# Fitting a nanobody to a peptidase M41 domain-containing protein

A phenylalanine projects from a helix of this target, a peptidase M41 domain-containing protein from Lentzea guizhouensis. Around it lie aliphatic and charged side chains, with a tyrosine to one side and a short loop to the other. What should a nanobody offer such a surface? Every complex here is a computed structure, and every effect on binding is inferred from those predictions rather than measured.

Target sequence: MMLNVSRRQSRQIELLTPAHHEAGHAVILVDGGISVESVQLFKSERGASRPYWGHVSTGLEVEECSRQQLEVCGVCAFAGAEAEAFYLMLVGFTQAEALDLAYSGAEDDLATLFREVLPRLRLQPEYLRSSAANAVHAQWPRIERIAAVLAVRMQVGPRDLG

Starting nanobody: QVQLQESGGGLVQAGGSLRLSCAVSGSISSIFALGWYRQAPGKQREFVASILNDGSTGYRDSVKGRFTISRDNAKNTVYLQMNSLKPEDTAVYYCNAFELSFVGGLKMRSYWGQGTQVTVSS

A model of the two together, with the target as the first chain:
């Protein structure tokens, strides 16, 4: 009885965690004027540390971005983890636990920031992170709605993001 | 804590080369990215190059092909090899470490060296 409720709640958190991460990316991109073609969740391969992972497709190359679009991409690099952390706090994790869990899964986002985005910006990572936290809080109802749809459908498109 | 000490700056003729070094000490296992920024008088500090734990690199477009960042893990030192130097490369060069650590909670911050002057004369 208690085990069935715990497993069900645990599975929901395992799915909604990456859903909020990707919704954070997608909403911040769209709010910044960057079109998002799709957001997808995938089941991880056996042995992975996370049961699900996700991807946001824009079709835009970093080399083609305006300076304003590059700043949005920089903020977006932190927005996934910030949205994930906020979700984890809502389901009972402390702030310290939530941030630790969220950023332990954000290394690819940060690597892309350092390889692709920061070379074309004058902004520091700390500023971009602060901006992402603020934007995630300001956009939270939208992020939460998109994450809920994503967790059910495993994919959202432009109609869902609008 | 992370401490950074730059060396290798100086005066060089256009077309010349310099190699900057940055000795890294302290909480080295917590560093996600090491890199170089630069600041010319009256201008904002700008990204030059970075190297991540996995060895991947990023470069400002204006230095790509001329500058090479590398890391010697045995010496805890990051290098910037600067070739084909131009007067536009004149600046104070700062070593930077971006910390990402989960010991005792999330710690995410930049550390900076004191800077080393590079002057490229025509």
């Amino acid at each position: 009885m208690m085990l069935n409720v715990s497993r069900r709640q645990s599975r929901q958190i395992e799915l909604l965690t990456p859903a909020h991460h990707e919704a954070g990316h997608a909403v911040i991109l769209v709010d910044g004027g960057i079109s998002v073609e799709s957001v997808q969740l995938f089941k991880s391969e056996r042995g992975a540390s996370r049961p699900y992972w996700g991807h946001v497709s824009t079709g835009l190359e970093v080399e083609e971005c305006s300076r304003q679009q590059l700043e949005v991409c920089g903020v977006c690099a932190f927005a996934g983890a910030e949205a994930e952390a906020f979700y984890l706090m809502l389901v009972g994790f402390t702030q310290a636990e939530a941030l630790d869990l969220a950023y332990s899964g954000a290394e690819d986002d940060l690597a892309t920031l350092f390889r692709e985005v920061l070379p074309r910006l004058r902004l520091q990572p700390e500023y971009l992170r602060s901006s992402a936290a603020n934007a995630v809080h300001a956009q939270w109802p939208r992020i939460e709605r998109i994450a809920a749809v994503l967790a059910v459908r495993m994919q959202v498109g432009p109609r869902d993001l609008g | 804590q992370v401490q950074l000490q730059e060396s290798g700056g100086g005066l060089v003729q256009a077309g010349g080369s310099l190699r900057l070094s940055c000795a890294v000490s302290g909480s080295i296992s917590s560093i996600f990215a090491l890199g170089w920024y630069r600041q010319a008088p009256g201008k904002q500090r700008e990204f030059v190059a970075s190297i991540l734990n996995d060895g991947s690199t990023g470069y400002r477009d204006s230095v790509k092909g001329r500058f090479t960042i590398s890391r010697d893990n045995a010496k805890n030192t990051v290098y910037l090899q600067m070739n084909s130097l131009k007067p536009e490369d004149t600046a104070v060069y700062y070593c930077n470490a971006f910390e990402l650590s989960f010991v005792g909670g999330l710690k995410m911050r930049s550390y900076w060296g004191q800077g080393t002057q590079v002057t490229v004369s025509s």

Numbering is sequential along each chain and follows no antibody scheme. At the start, binder Phe32, Ala33, Leu52 and Phe98 surround that phenylalanine, target Phe114. The binder's CDR3 loop reaches target Tyr103, and its framework meets the stretch from Leu118 to Gln124. Each variant alters the binder and is compared with the baseline, the best design so far.

## p.Leu106Phe

What happens when an aromatic ring replaces this CDR3 leucine?

Result: The variant is predicted to bind better and becomes the baseline. Leucine rests against target Leu99 and Tyr103; phenylalanine keeps both and adds Asp100 and Arg129. The broader ring probably covers this patch more fully. Elsewhere, binder Glu46 gains contact with target Arg122.

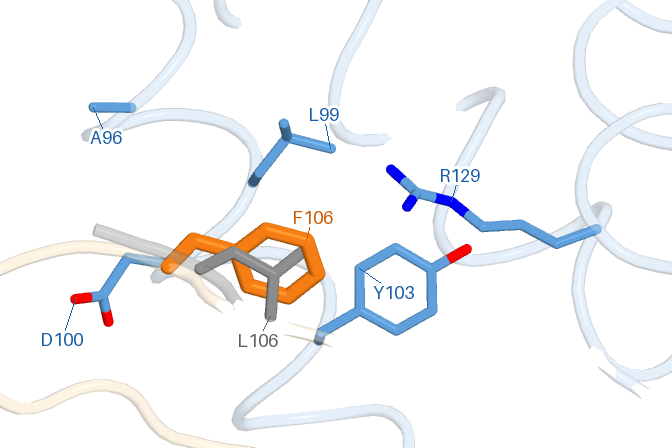
Position 106 before (gray) and after (orange) p.Leu106Phe, with target Leu99, Asp100, Tyr103 and Arg129 in blue. Only one of the repeated predictions is pictured each time, with dashes for its possible hydrogen bonds; the discussion ignores those that don't recur across predictions.

## p.Tyr59Trp

How does a larger ring fare here in CDR2?

Result: Predicted binding is essentially unchanged, so Tyr59 stays. Tyrosine only grazes target Pro119, and tryptophan only grazes Pro119 and Arg115. The extra surface seems to find little to cover.

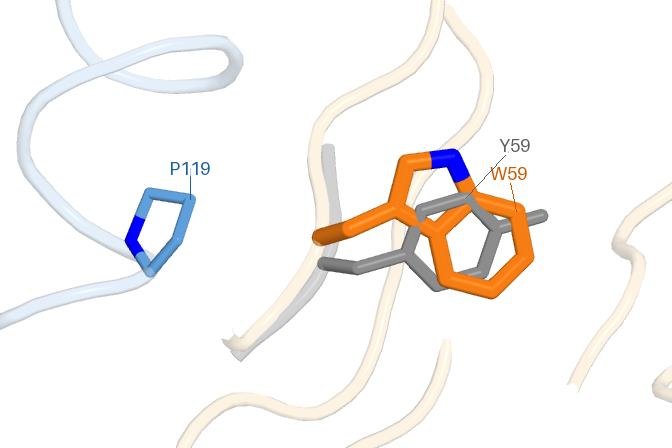
The p.Tyr59Trp substitution beside target Pro119.

## p.Phe32Tyr, p.Gly58Thr, p.Leu100Ile and p.Phe106Pro

What follows from changing all three CDRs together?

Result: Predicted binding is greatly reduced, and the set is dropped. No reliable complex emerges. In the baseline, binder Phe32 lies against target Glu107, Leu110, Ala111 and Phe114, while Gly58 and Leu100 hardly reach the target. Proline at 106 removes a ring and restricts the backbone, a plausible cost, but no substitution can be singled out.

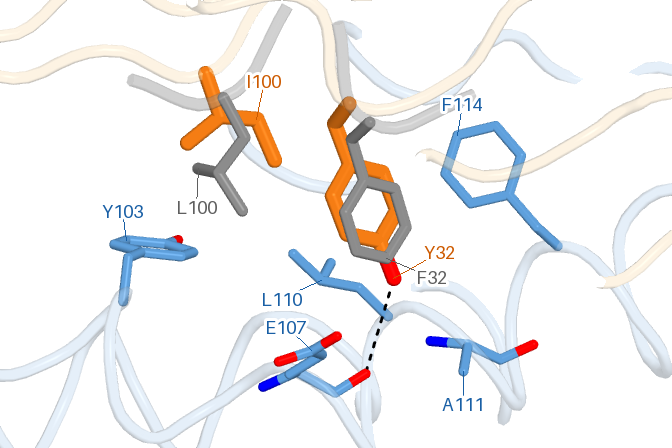
The p.Phe32Tyr and p.Leu100Ile substitutions with target Tyr103, Glu107, Leu110, Ala111 and Phe114.

## p.Phe102Thr

What does trading a CDR3 ring for a small polar side chain do?

Result: Predicted binding is improved, and Thr102 joins the baseline. Like phenylalanine, threonine touches target Asp100, Tyr103 and Ser104. Binder Leu100 now settles against target Tyr103, and the backbone of binder Phe106 hydrogen-bonds to target Asp100. A compact residue may suit this polar patch and let the loop sit closer.

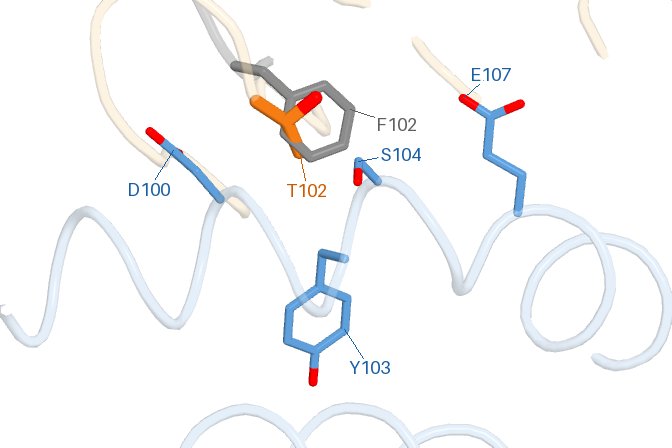
The p.Phe102Thr substitution with target Asp100, Tyr103, Ser104 and Glu107.

## p.Ser50Phe

How does a ring compare with a hydroxyl at this CDR2 position?

Result: Predicted binding holds about level, and Ser50 is kept. Serine hydrogen-bonds to the backbone of target Phe114, whereas phenylalanine leans against that residue. One interaction apparently compensates for the other.

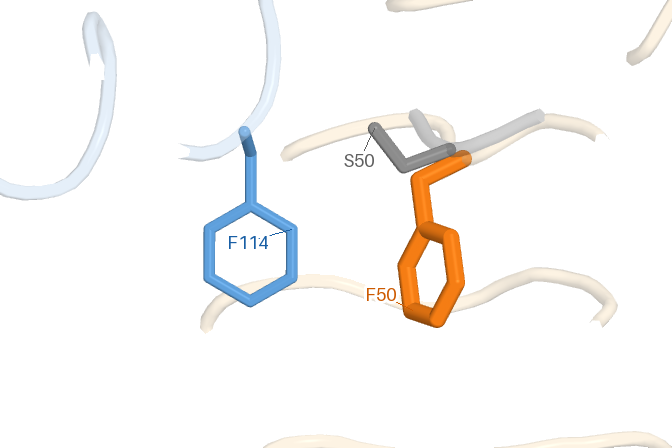
The p.Ser50Phe substitution beside target Phe114.

## p.Ala33Gly, p.Tyr59Gly, p.Phe98Gly and p.Phe106Leu

What if these side chains all shrink at once?

Result: This variant is predicted to bind much worse and is discarded. Its placement is too uncertain to assign contacts. Binder Ala33 and Phe98 normally touch target Phe114, and Phe106 covers target Leu99 and Tyr103. Less nonpolar surface and more flexibility could both contribute, though the individual effects cannot be separated.

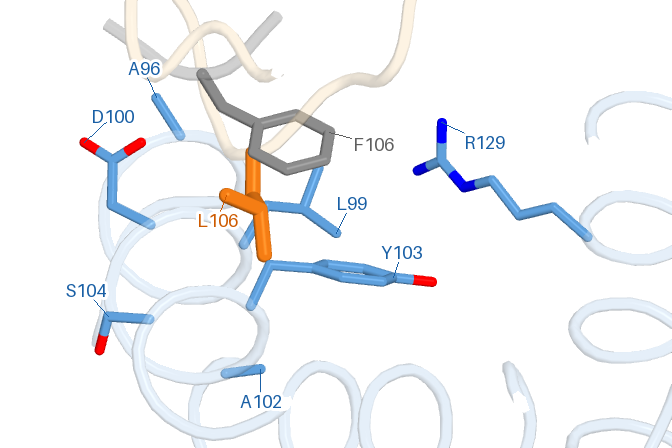
The p.Phe106Leu substitution near target Leu99, Asp100, Tyr103 and Arg129, with the variant laid onto the earlier design's pose.

## p.Gly58Ala

What difference does one methyl group make in CDR2?

Result: Predicted binding is reduced, so the baseline keeps Gly58. Glycine skims target Phe114, Arg115 and Pro119. Alanine presses on Arg115, and binder Ser50 loses its hydrogen bond to target Phe114. The methyl may shift the local fit, although p.Ser50Phe gives up the same bond without a predicted penalty.

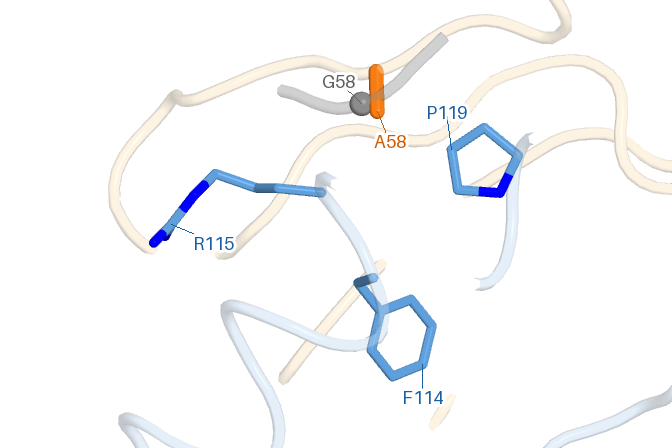
The p.Gly58Ala substitution with target Phe114, Arg115 and Pro119.

## p.Thr102Leu

How does leucine compare with the threonine in CDR3?

Result: The variant is predicted to bind worse, and Thr102 remains. Both residues touch target Asp100, Tyr103 and Ser104, but with leucine the backbone bond from binder Phe106 to target Asp100 disappears. The added bulk may disturb how this version of the loop sits.

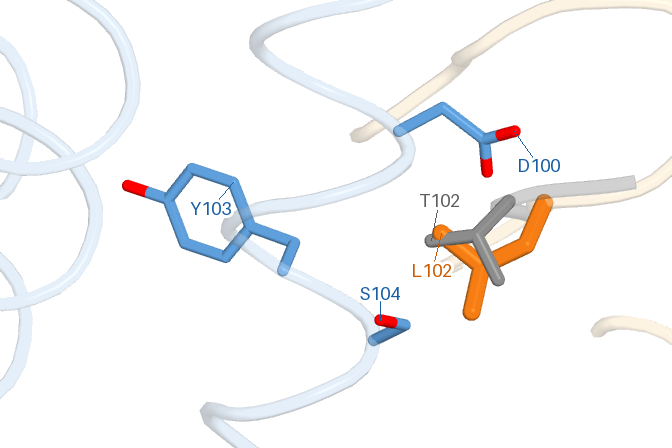
The p.Thr102Leu substitution with target Asp100, Tyr103 and Ser104.

## p.Phe32Glu, p.Leu52Ile, p.Ser56Ile and p.Gly58Ser

What comes of altering CDR1 and CDR2 together?

Result: Predicted binding falls sharply, and none of these is kept. The binder adopts a different pose. Its Glu32 retains only target Phe114, Ile52 loses steady contact, and Ile56 and Ser58 meet target Arg122, away from Arg115. A carboxylate is a poor chemical match for target Leu110 and Glu107, but its share of the loss is unknown.

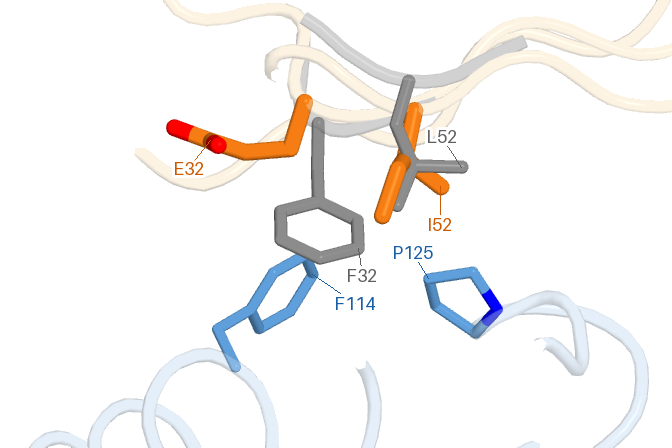
The p.Phe32Glu and p.Leu52Ile substitutions with target Phe114 and Pro125, the old binder laid onto the new pose.

## p.Ser56Phe

What does a CDR2 ring do beside target Arg115?

Result: The variant is predicted to bind far worse, so Ser56 stays. Both side chains contact Arg115, while binder Glu46 loses target Arg122. Rings can stack with arginine, yet this site may favor something small and polar. The contacts do not explain so large a drop.

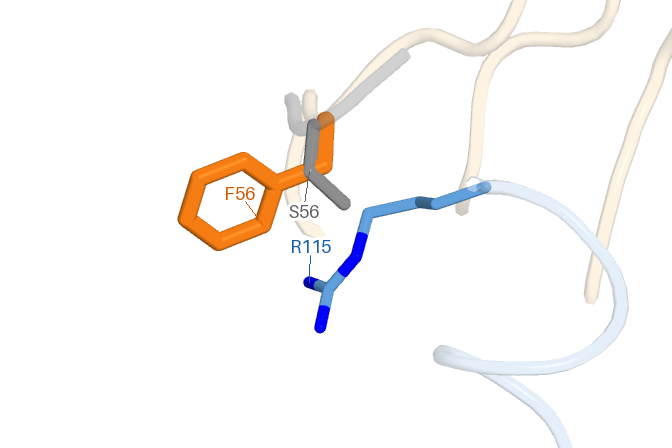
The p.Ser56Phe substitution beside target Arg115.

## p.Ala33Val

How does a branched CDR1 side chain sit against target Phe114?

Result: Predicted binding is reduced, and Ala33 is retained. Valine still touches Phe114, but binder Phe32 and Leu52 no longer do, and binder Glu46 parts from target Arg122. Valine probably acts as a wedge, holding its neighbors away from the ring.

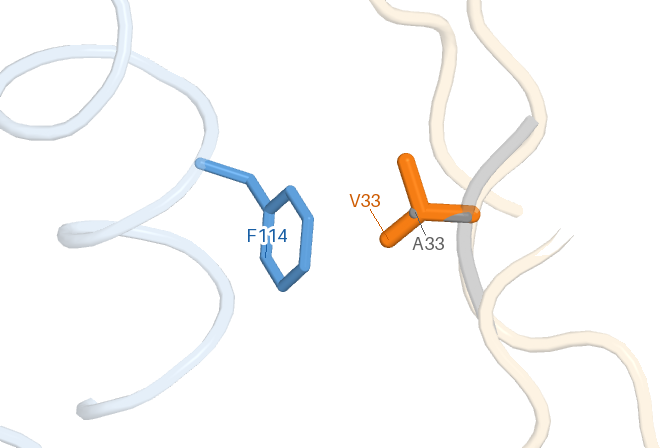
The p.Ala33Val substitution beside target Phe114.

## p.Ile28Thr, p.Gly58Ala, p.Val103Gly and p.Ser110Phe

What happens when Ala58 returns alongside changes in CDR1 and CDR3?

Result: The combination is predicted to bind better, and all four enter the baseline. Binder Phe110 exchanges serine's hydrogen bonds to target Glu126 for contact with Phe114, Pro125 and Glu126. Binder Gly103 makes a backbone hydrogen bond to target Asp100, where valine had no steady contact. Ala58 again meets target Arg115, and position 28 stays clear of the target.

In the framework, binder Tyr37 reaches target Pro125, Gln44 reaches Arg122, and Arg45 pairs backbones with Leu123. Binder Ser50 loses its hydrogen bond, Asp61 its salt bridge to target Arg120, and Phe98 its contact with Pro125. Added nonpolar cover may outweigh these losses, but the credit belongs to the set.

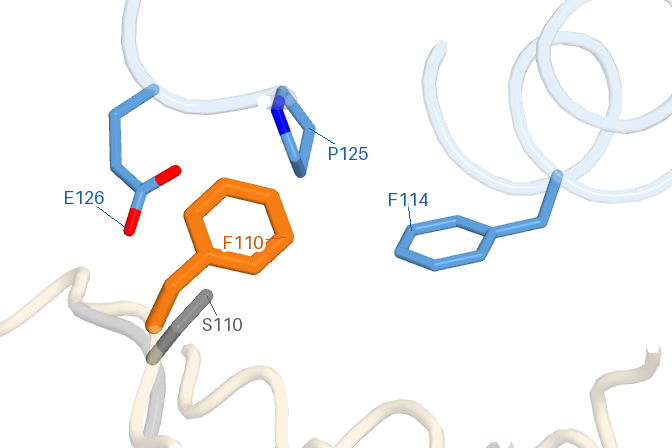
The p.Ser110Phe substitution with target Phe114, Pro125 and Glu126.

## p.Gly103Asp

What does an acidic CDR3 residue do near target Asp100?

Result: Predicted binding barely moves, and Gly103 stays. Aspartate preserves the backbone hydrogen bond to Asp100, and binder Gly104 adds another. Because the backbone makes the contact, the side chain's charge may matter little.

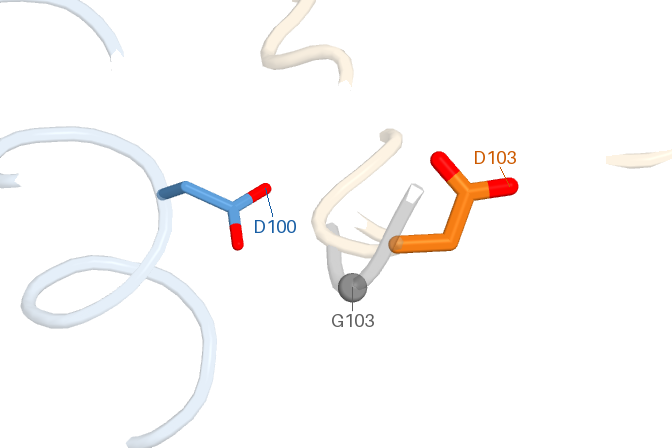
The p.Gly103Asp substitution beside target Asp100.

## p.Phe32Trp, p.Ala33Arg, p.Leu52Met and p.Phe110Trp

What if the residues around target Phe114 grow longer or broader?

Result: Predicted binding is much reduced, and the baseline stands. The complex cannot be placed with confidence. Every replaced residue touches Phe114 in the baseline, so crowding is plausible, as is the cost of burying arginine's charge. Neither is tested separately.

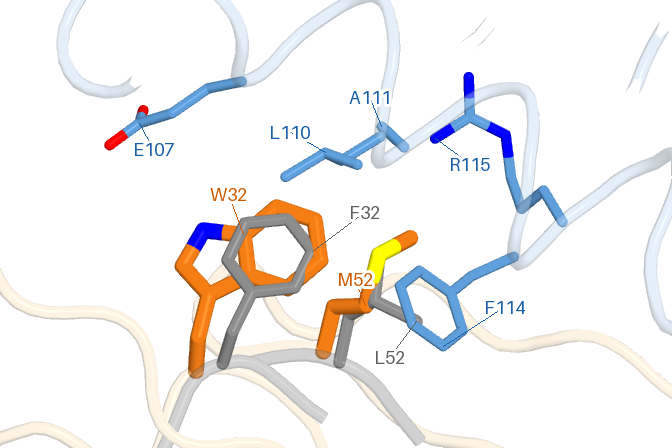
The p.Phe32Trp and p.Leu52Met substitutions with target Glu107, Leu110, Ala111, Phe114 and Arg115.

## p.Thr102Leu

How does this substitution fare now that its neighbor is glycine?

Result: This time predicted binding is about unchanged, and Thr102 is kept. Threonine touches target Tyr103 and Ser104; leucine also reaches Asp100, with no contacts lost elsewhere. The altered loop may accommodate it more easily. A substitution's effect can depend on its background.

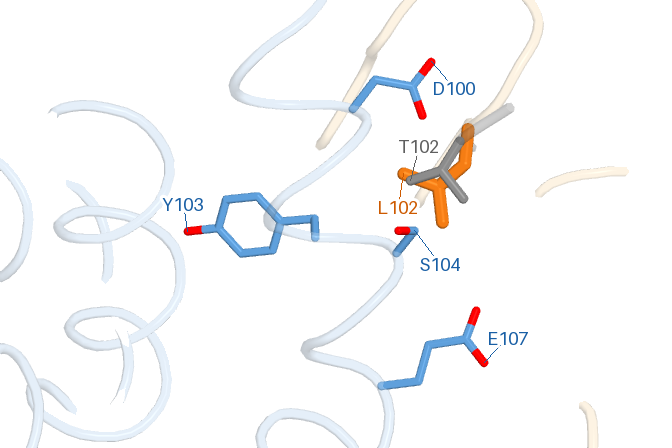
The p.Thr102Leu substitution with target Asp100, Tyr103, Ser104 and Glu107.

## p.Phe98Trp

What does a larger ring do at the base of CDR3?

Result: The variant is predicted to bind much worse, so Phe98 remains. Tryptophan keeps target Leu110 and Phe114 and adds Phe78 and Pro125. However, binder Tyr37, Gln44 and Arg45 lose their hold on target Pro125, Arg122 and Leu123. The bigger ring may prop the framework away, gaining local contact at the expense of overall fit.

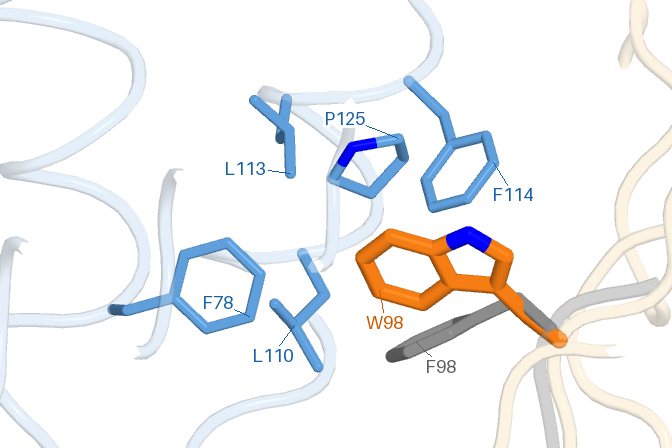
The p.Phe98Trp substitution with target Phe78, Leu110, Phe114 and Pro125.

## p.Thr102Ser

What changes when this threonine gives up its methyl group?

Result: Predicted binding is reduced, and threonine stays. Serine keeps target Tyr103 and Ser104 and hydrogen-bonds to the latter's backbone, while binder Gly104 and Phe106 gain backbone bonds to target Asp100. Yet binder Phe110 leaves target Phe114, and Gln44 and Arg45 leave the target loop. Extra hydrogen bonds evidently do not ensure a better fit.

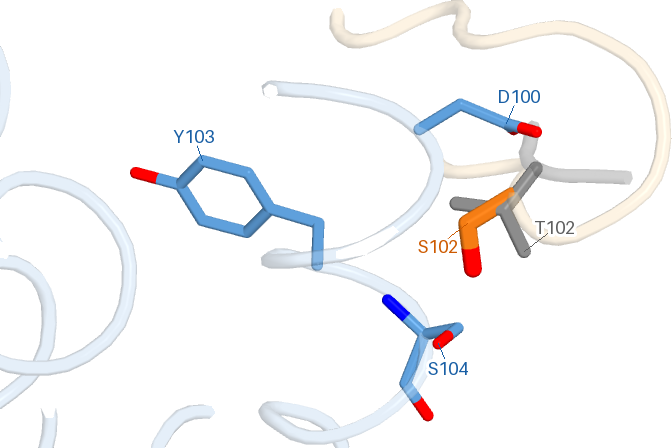
The p.Thr102Ser substitution with target Asp100, Tyr103 and Ser104.

## p.Phe32Leu

How does an aliphatic side chain compare with this CDR1 ring?

Result: The variant is predicted to bind worse, and Phe32 is retained. Phenylalanine spans target Glu107, Leu110, Ala111 and Phe114, whereas leucine just brushes Leu110. Binder Gln44, Arg45 and Glu46 also lose contacts with the target loop. Leucine seems to lack the reach needed here.

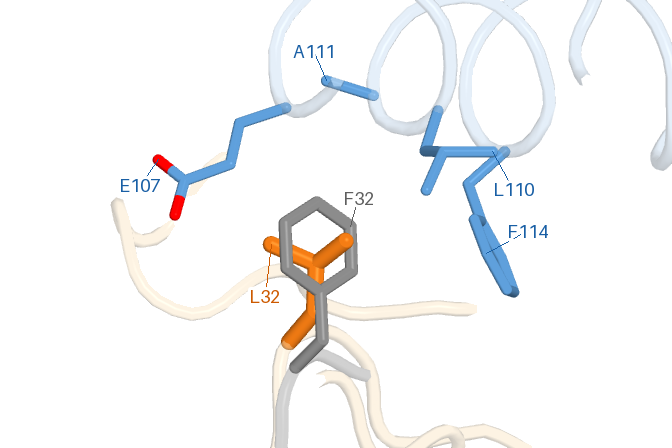
The p.Phe32Leu substitution with target Glu107, Leu110, Ala111 and Phe114.

## What this target wants from a binder

The best design carries p.Ile28Thr, p.Gly58Ala, p.Phe102Thr, p.Val103Gly, p.Leu106Phe and p.Ser110Phe. It is predicted to bind far better than the starting nanobody, with a confidently modelled interface.

Final nanobody: QVQLQESGGGLVQAGGSLRLSCAVSGSTSSIFALGWYRQAPGKQREFVASILNDGSTAYRDSVKGRFTISRDNAKNTVYLQMNSLKPEDTAVYYCNAFELSTGGGFKMRFYWGQGTQVTVSS

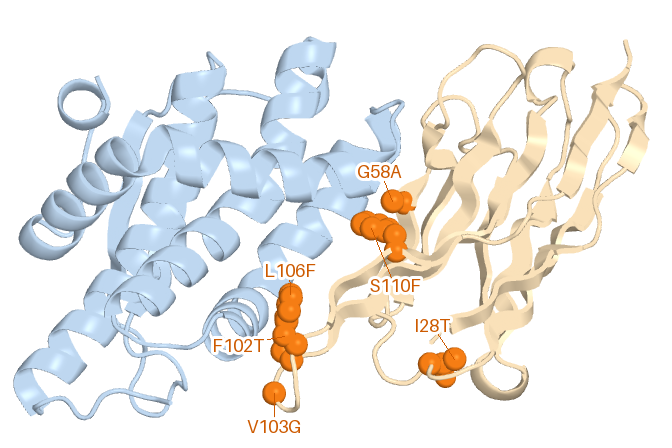
The final complex, with the target pale blue, the binder pale orange and side chains that differ from the start as orange spheres.

The predictions favor a closely fitted nonpolar collar around target Phe114: phenylalanine at binder positions 32 and 98 and a small alanine at 33, accompanied by Leu52 and Phe110, whose individual contributions remain untested. Near target Tyr103, they favor a ring at binder 106, with Met108 alongside, and a compact threonine at 102, where the CDR3 backbone can bond to target Asp100.

At the polar edges of the model, binder Asp54 forms a salt bridge and Ser56 a hydrogen bond with target Arg115. Binder Glu46 pairs with target Arg122, and Arg45 bonds to the backbone of Leu123.

The predictions disfavor extra bulk at binder 33, 56 and 98, leucine at 32, serine at 102, and wholesale changes around target Phe114. Above all, they favor side chains that fill their own space while leaving the rest of the interface seated.